The target is cytochrome b-c1 complex subunit 7.

Target sequence: MSKYVARVGPAVFSKLGKWAYNMSGFNQYGLYRDDCLYENEDVAEAVRRLPRKLYDERNYRILRALHLSMTKTILPKEQWTKYEEDIKYLEPYLNEVQKEREEREEWSKTH

Starting nanobody sequence: EVQLVESGGGLVQPGGSLRLSCAASGFTFESFFMSWVRQAPGKGLEWVATIDQDGDLTDYVDSVKGRFTISRDNAKKSLYLQMNSLRAEDTAVYYCARFPISKIGIAYRGQGTLVTVSS

All structures and effects on binding described here are predicted by a model, and none has been measured in a laboratory.

The first design, p.Phe99Ile + p.Ile101Val in CDR3 (numbered sequentially along the chain), has much weaker predicted binding than the start. In the starting nanobody, Phe99 rests on target Leu66, while Ile101 lies against target Glu39 and Ile62 and hydrogen-bonds to that glutamate through its backbone. Both mutations remove hydrophobic bulk, but the model cannot place the variant reliably, and neither can be blamed alone. The start remains the current lead.

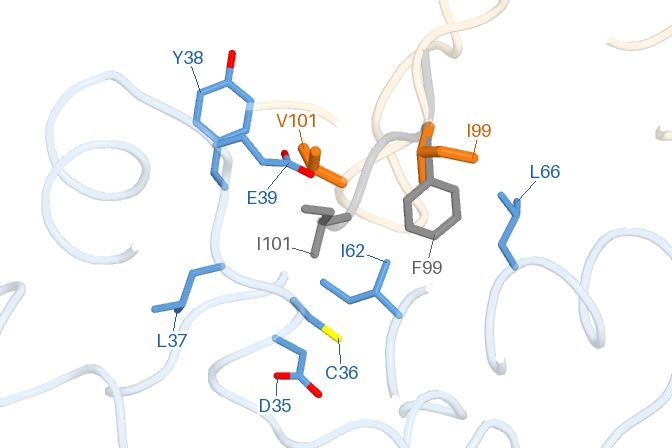
The p.Phe99Ile + p.Ile101Val variant is laid onto the earlier pose near target Glu39, Ile62 and Leu66, with old side chains gray, new ones orange and target residues blue. These views use one predicted model apiece and draw its polar contacts as dashes; a bond that most other predictions lack is treated as absent in the text.

With p.Ser35Tyr + p.Ile101Arg, predicted binding is again much weaker. The binder's Ser35, in CDR1, has no steady target contact, whereas Ile101 supplies nonpolar packing. An arginine might seem a natural partner for target Glu39, but no dependable pose emerges to support such a pairing. Either large replacement could be hard to accommodate.

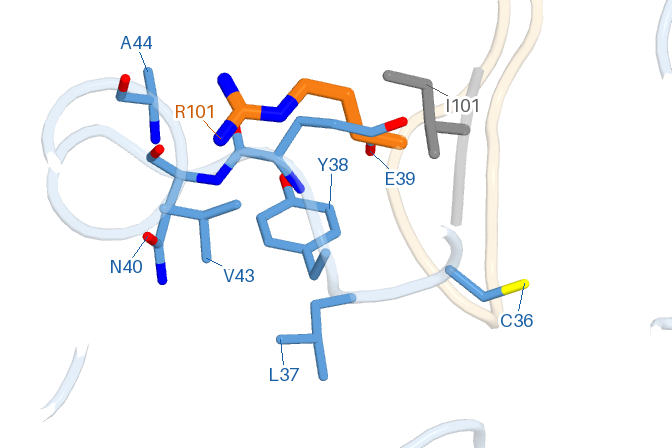
The p.Ile101Arg mutation is overlaid on the earlier pose beside target Tyr38 and Glu39.

The pair p.Ile101Val + p.Ile104Leu strengthens predicted binding and becomes the current lead. In CDR3, Val101 keeps the backbone bond to target Glu39 and the contact with target Ile62, though it stops packing against the glutamate. The old Ile104 touches target Tyr29 and Ser69; Leu104 reaches target Tyr29, Leu31 and Leu66 and forms a backbone hydrogen bond to the serine. Leucine branches farther from the backbone, which may suit this hydrophobic patch, although the two mutations are not tested separately.

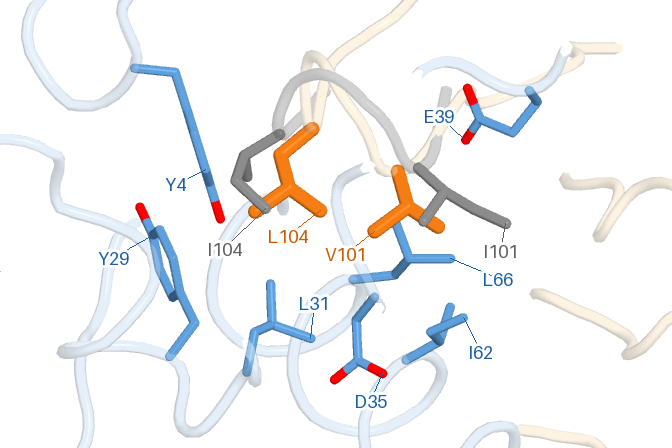
The p.Ile101Val + p.Ile104Leu pair appears with target Tyr29, Leu31, Glu39, Ile62 and Leu66.

Predicted binding is weaker for p.Thr58Asp + p.Ser102Leu. Binder position 58, in CDR2, only grazes target Leu63 with either residue. In CDR3, Ser102 hydrogen-bonds to target Glu39 through both backbone and side chain, whereas leucine has no hydroxyl and merely brushes target Cys36. The nanobody shifts, gaining a salt bridge from its Asp54 to target Arg52 but losing the contact between its Leu104 and target Tyr29. The new contacts apparently do not repay the losses.

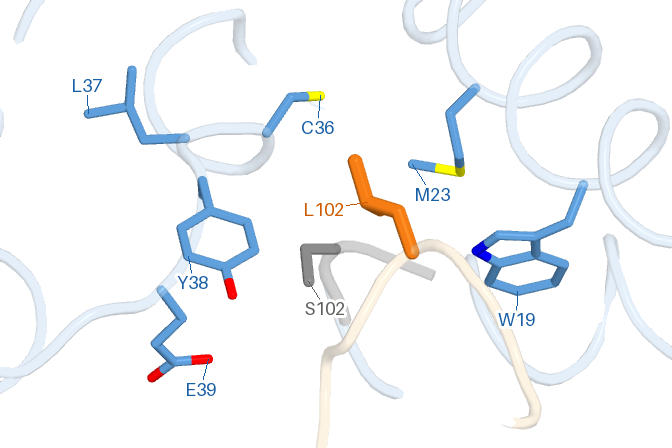
The p.Ser102Leu mutation is shown near target Cys36, Tyr38 and Glu39.

The design p.Leu57Ile + p.Leu104Ile is predicted to bind much more weakly. In the current lead, Leu57 of CDR2 lies against target Asn59, and Leu104 covers the patch around target Tyr29. Isoleucine preserves size while changing shape, yet the variant has no trustworthy pose. Branching may therefore matter at one or both sites.

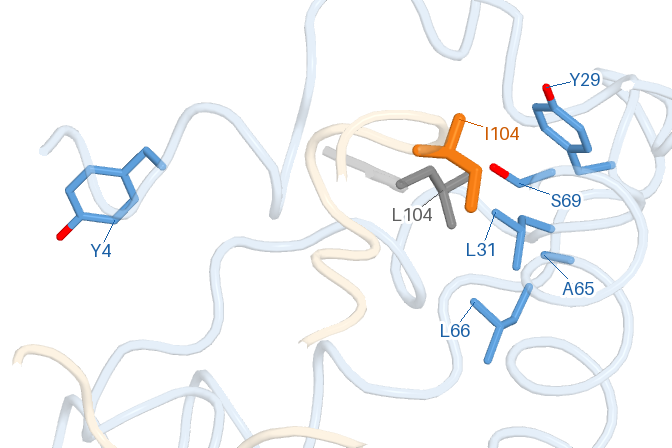
The p.Leu104Ile mutation is drawn with target Tyr29, Leu31, Leu66 and Ser69.

On its own, p.Asp54Trp makes predicted binding far weaker. The binder's Asp54, in CDR2, both touches and hydrogen-bonds to target Tyr55. A bulky indole cannot accept a hydrogen bond as a carboxylate does, a plausible cause, though the model leaves the new complex unresolved.

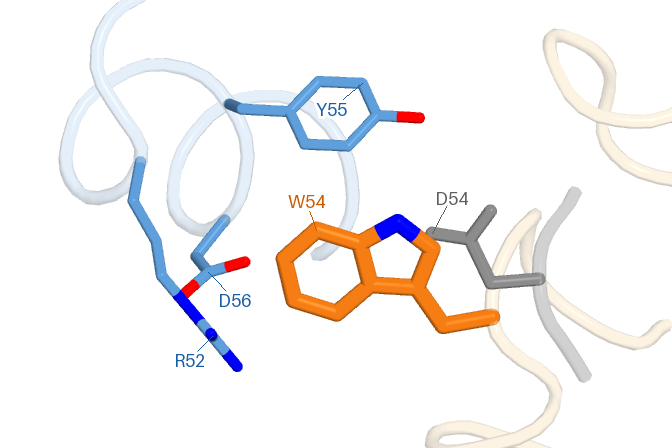
Target Arg52, Tyr55 and Asp56 accompany the binder's p.Asp54Trp.

Predicted binding also falls steeply with p.Phe33Tyr. The binder's Phe33, in CDR1, sits against target Asn59, Ile62, Leu63 and Leu66, a largely nonpolar helical face. Tyrosine adds only a hydroxyl, which might crowd this site or be buried without a partner. With no reliable pose, these possibilities cannot be told apart.

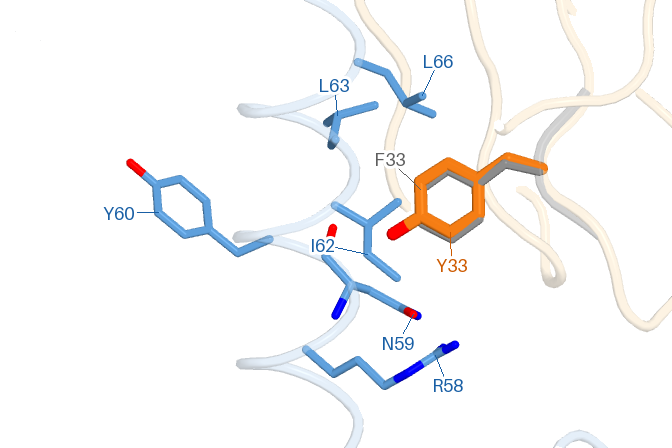
The p.Phe33Tyr variant is laid onto the earlier pose by target Asn59, Ile62, Leu63 and Leu66.

For p.Asp54Ile + p.Leu57Ala, predicted binding is much weaker. These CDR2 mutations remove the carboxylate that bonds to target Tyr55 and most of the side chain that meets target Asn59. The model finds no convincing arrangement, and either loss could be responsible.

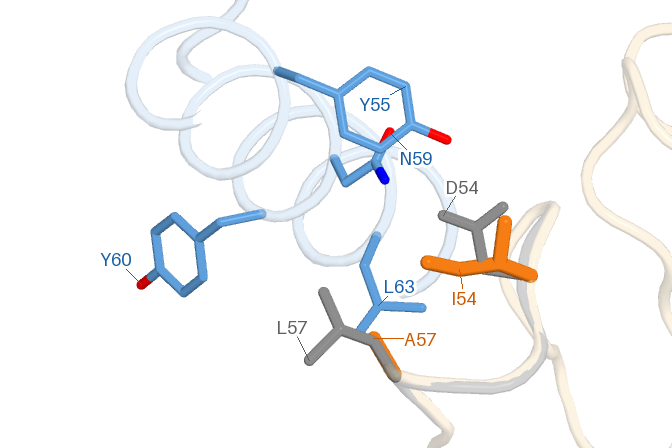
The p.Asp54Ile + p.Leu57Ala pair is overlaid on the earlier pose near target Tyr55, Asn59 and Leu63.

The single mutation p.Asp59Gly greatly weakens predicted binding. The binder's Asp59, in CDR2, lies against target Leu63 and His67 and hydrogen-bonds to the histidine. Glycine has no side chain for either role and also loosens the backbone. Both effects may contribute, but the variant's placement is too uncertain to show them.

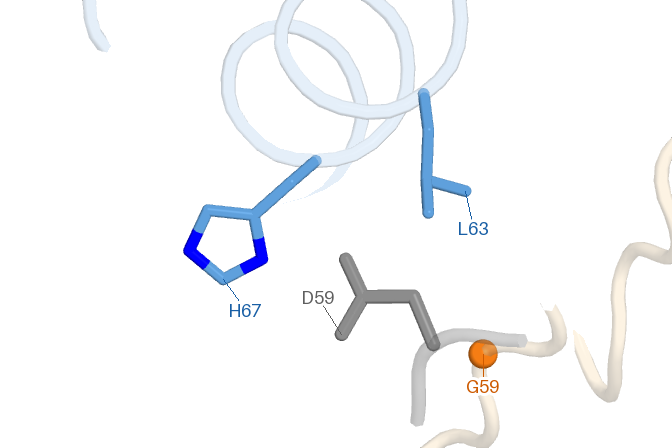
The p.Asp59Gly mutation appears beside target Leu63 and His67.

With p.Phe32Met + p.Asp56Arg, predicted binding is stronger, and both mutations enter the current lead. In CDR1, Met32 rests on target Glu39 as phenylalanine does. In CDR2, the binder's Asp56 has no steady contact, but its replacement forms a salt bridge with the target's own Asp56, despite approaching the like charge of target Arg52. The binder's Gln53 also gains a hydrogen bond to target Tyr55. The new charge pair is an attractive explanation, although methionine may share the credit.

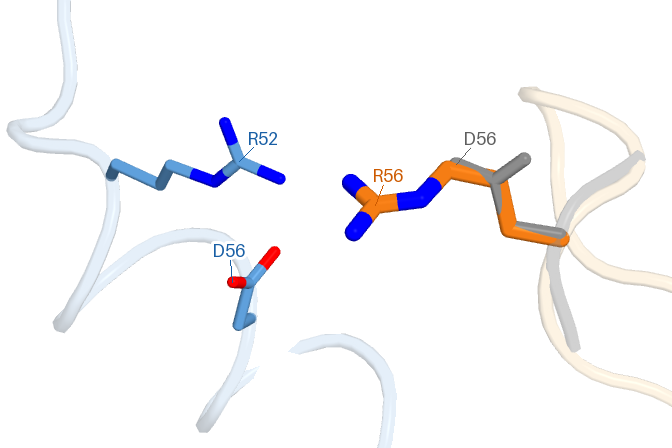
The binder's p.Asp56Arg is shown with target Arg52 and Asp56.

The design p.Ser31Arg + p.Thr50Val has far weaker predicted binding. In CDR1, Ser31 only skims target Ala44 and Arg48; arginine lies against that alanine and forms a salt bridge with target Glu45, but brings positive charge close to target Arg48. In CDR2, valine meets target Leu66 where Thr50 meets target Leu63. The binder's Phe33 loses target Leu66, and its Ser102 loses both bonds to target Glu39. Repulsion or disturbed packing may outweigh the added salt bridge.

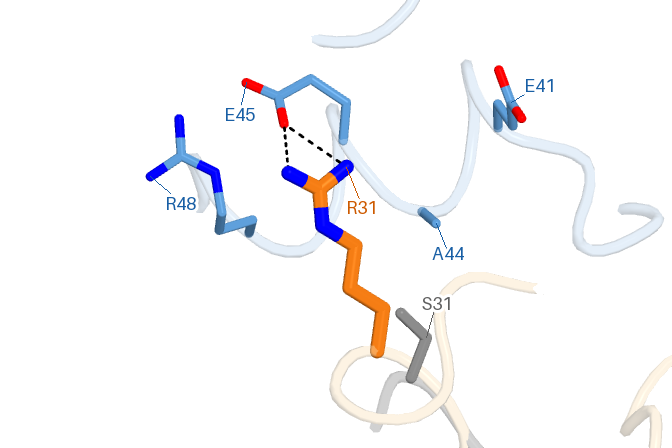
The p.Ser31Arg mutation is drawn with target Glu41, Ala44, Glu45 and Arg48.

Predicted binding is much weaker with p.Ser35Trp + p.Thr58Trp. The binder's Ser35 scarcely reaches target Met70, while Trp35 contacts both it and target Leu66. Binder position 58 still only grazes target Leu63. The pose moves, separating binder Phe99 from target Met70 and breaking the bond from binder Gln53 to target Tyr55. The added bulk seems to displace an existing fit.

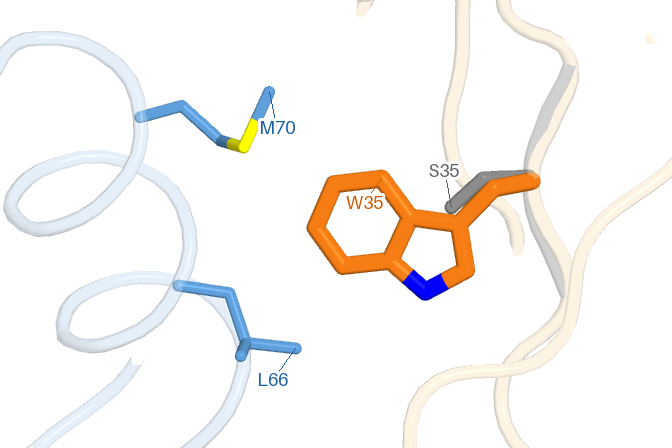
The p.Ser35Trp mutation appears by target Leu66 and Met70, with the old binder laid onto the new pose.

The mutation p.Pro100Asp leaves predicted binding essentially unchanged and is not carried forward. In CDR3, Pro100 has only a glancing contact with target Glu39, and aspartate has no steady partner. Binder residues Val101 and Ser102 lose their hydrogen bonds to that glutamate, while Phe99 gains packing against target Leu66 and Leu104 gains a backbone bond to target Ser69. These changes may roughly cancel, suggesting that the bonds to the glutamate can be traded for others.

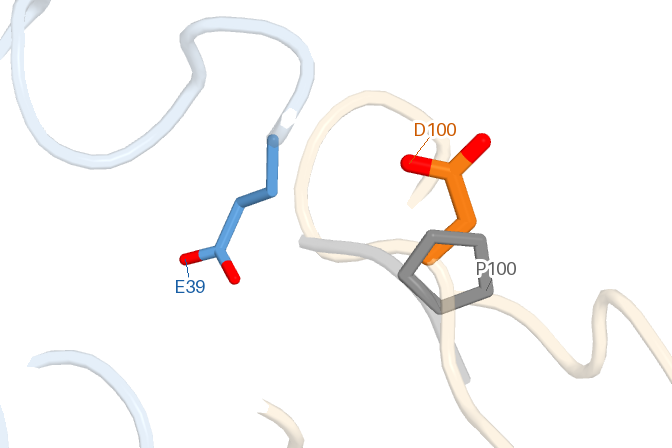
The p.Pro100Asp mutation is shown beside target Glu39.

Made alone, p.Phe99Ile gives stronger predicted binding and joins the current lead. The binder's Phe99 at this stage contacts target Met70, whereas isoleucine engages both target Leu66 and Met70, suggesting a better fit for a compact aliphatic group. The same mutation fares badly in the first design, which also has Val101 but lacks Met32, Arg56 and Leu104. Its value thus appears to depend on the rest of the binder.

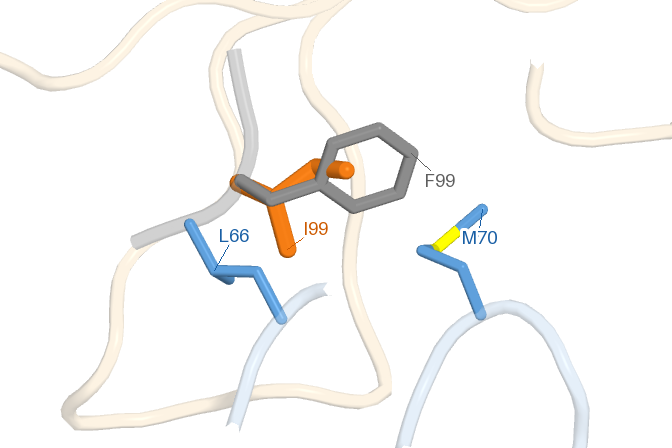
Target Leu66 and Met70 are drawn with p.Phe99Ile.

The combination p.Gln53Tyr + p.Ser102Asn weakens predicted binding. In CDR2, Gln53 hydrogen-bonds to target Tyr55 and Asn59; tyrosine packs against both and bonds to target Arg58 instead. In CDR3, Asn102 touches target Cys36 but gives up serine's bonds to target Glu39. The neighbours suffer too, as binder Asp54 loses target Tyr55 and binder Val101 loses its backbone bond to the glutamate. Disturbing both polar networks probably costs more than the new packing returns.

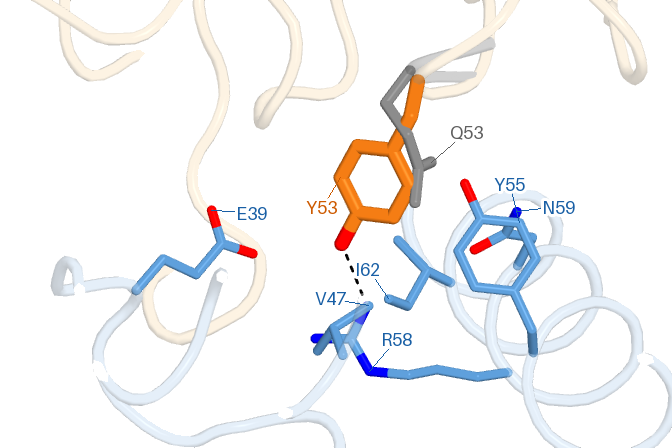
The p.Gln53Tyr mutation appears with target Tyr55, Arg58 and Asn59.

For p.Ser31Tyr + p.Thr50Phe, predicted binding is weaker. Binder position 31 exchanges a hydrogen bond to target Arg48 for packing against target Glu41 and Ala44, and position 50 moves from target Leu63 to Leu66 and Met70. Meanwhile, binder Gln53 loses its bond to target Tyr55, and binder Val101 leaves target Leu31 and Cys36. The rings may win their contacts at the expense of others.

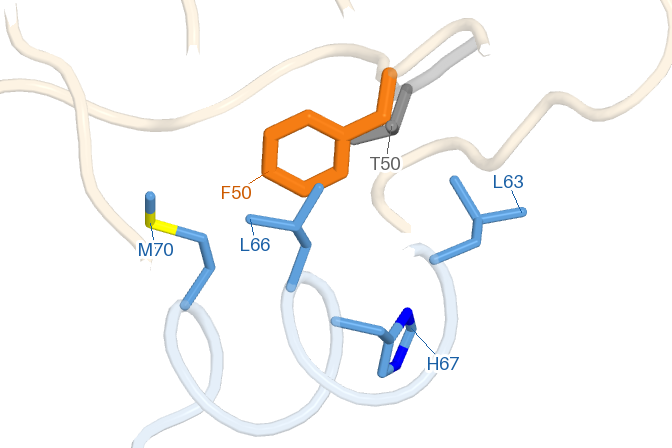
The p.Thr50Phe mutation is shown among target Leu63, Leu66, His67 and Met70.

The design p.Phe33Leu is predicted to bind more weakly. Leucine retains phenylalanine's contacts with target Ile62 and Leu63 but not those with target Asn59 and Leu66. Binder Gln53 also loses its bond to target Tyr55. Hydrophobicity alone seems insufficient here, and the breadth of the ring probably matters.

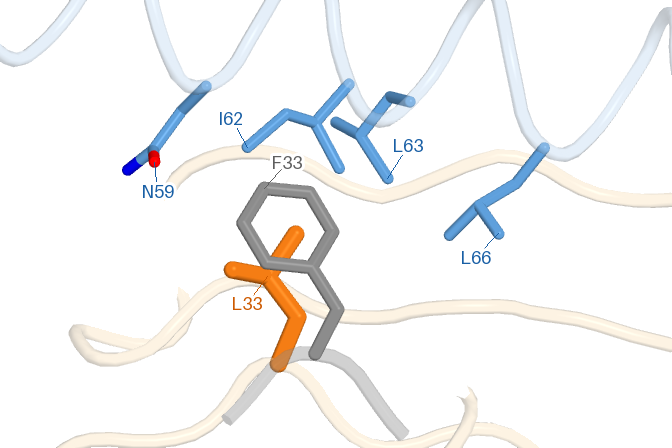
The p.Phe33Leu mutation is drawn against target Asn59, Ile62, Leu63 and Leu66.

With p.Thr28Ser + p.Phe33Leu, predicted binding is likewise weaker than that of the current lead. The binder's Leu33 again reaches only target Ile62 and Leu63. Also in CDR1, Thr28 hydrogen-bonds to target Glu41, whereas serine just brushes target Arg48. Because the leucine is unfavorable by itself, the serine's contribution is unclear.

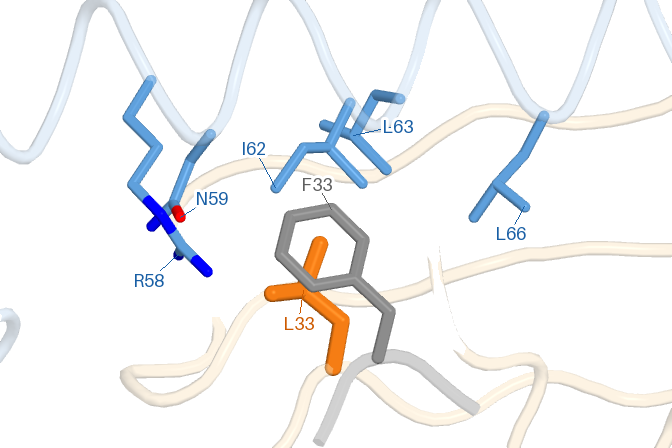
The p.Phe33Leu mutation of this pair appears with target Arg58, Asn59, Ile62, Leu63 and Leu66.

The best design of the series carries p.Phe32Met + p.Asp56Arg + p.Phe99Ile + p.Ile101Val + p.Ile104Leu. Its predicted binding is much stronger than the start's, and its interface is modelled with confidence.

Final sequence: EVQLVESGGGLVQPGGSLRLSCAASGFTFESMFMSWVRQAPGKGLEWVATIDQDGRLTDYVDSVKGRFTISRDNAKKSLYLQMNSLRAEDTAVYYCARIPVSKLGIAYRGQGTLVTVSS

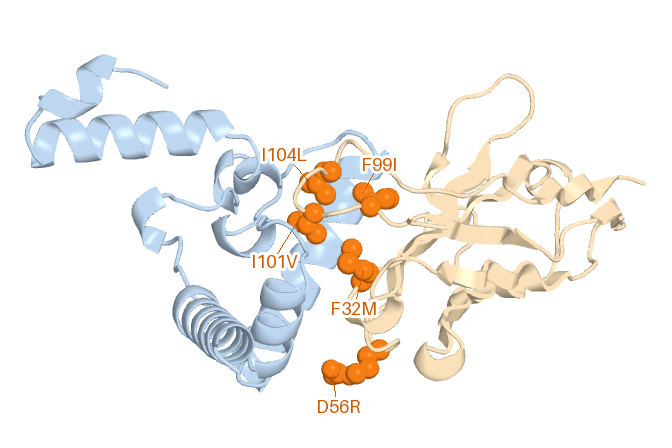
The whole final complex shows the target in pale blue, the binder in pale orange and the side chains that differ from the start as orange spheres.

The predictions favor a binder that fits closely against the target's helical face at Ile62, Leu63, Leu66 and Met70. On the nanobody, this means a plain phenyl ring at position 33, a compact Thr50 and, in this background, an aliphatic Ile99, with framework Trp47 covering target His67, Met70 and Thr71. The binder's Val101 and Leu104, favored as a pair, extend the packing to target Tyr29, Leu31 and Cys36.

Around that core, the predictions favor polar side chains with specific partners. In CDR2, Asp52, Gln53 and Asp54 form a network with target Tyr55 and Asn59, Asp59 bonds to target His67, and Arg56 pairs with target Asp56. In CDR1, the small hydroxyl residues Thr28 and Ser31 meet target Glu41 and Arg48, as Ser102 of CDR3 meets target Glu39.

They disfavor tyrosine or leucine at binder position 33, tryptophan at 54 and glycine at 59. Larger residues at binder positions 31, 35, 50, 53 and 102 also look unpromising, though that evidence comes only from paired mutations. An added ring or salt bridge is best judged by what it does to the whole modelled interface, including the contacts it displaces.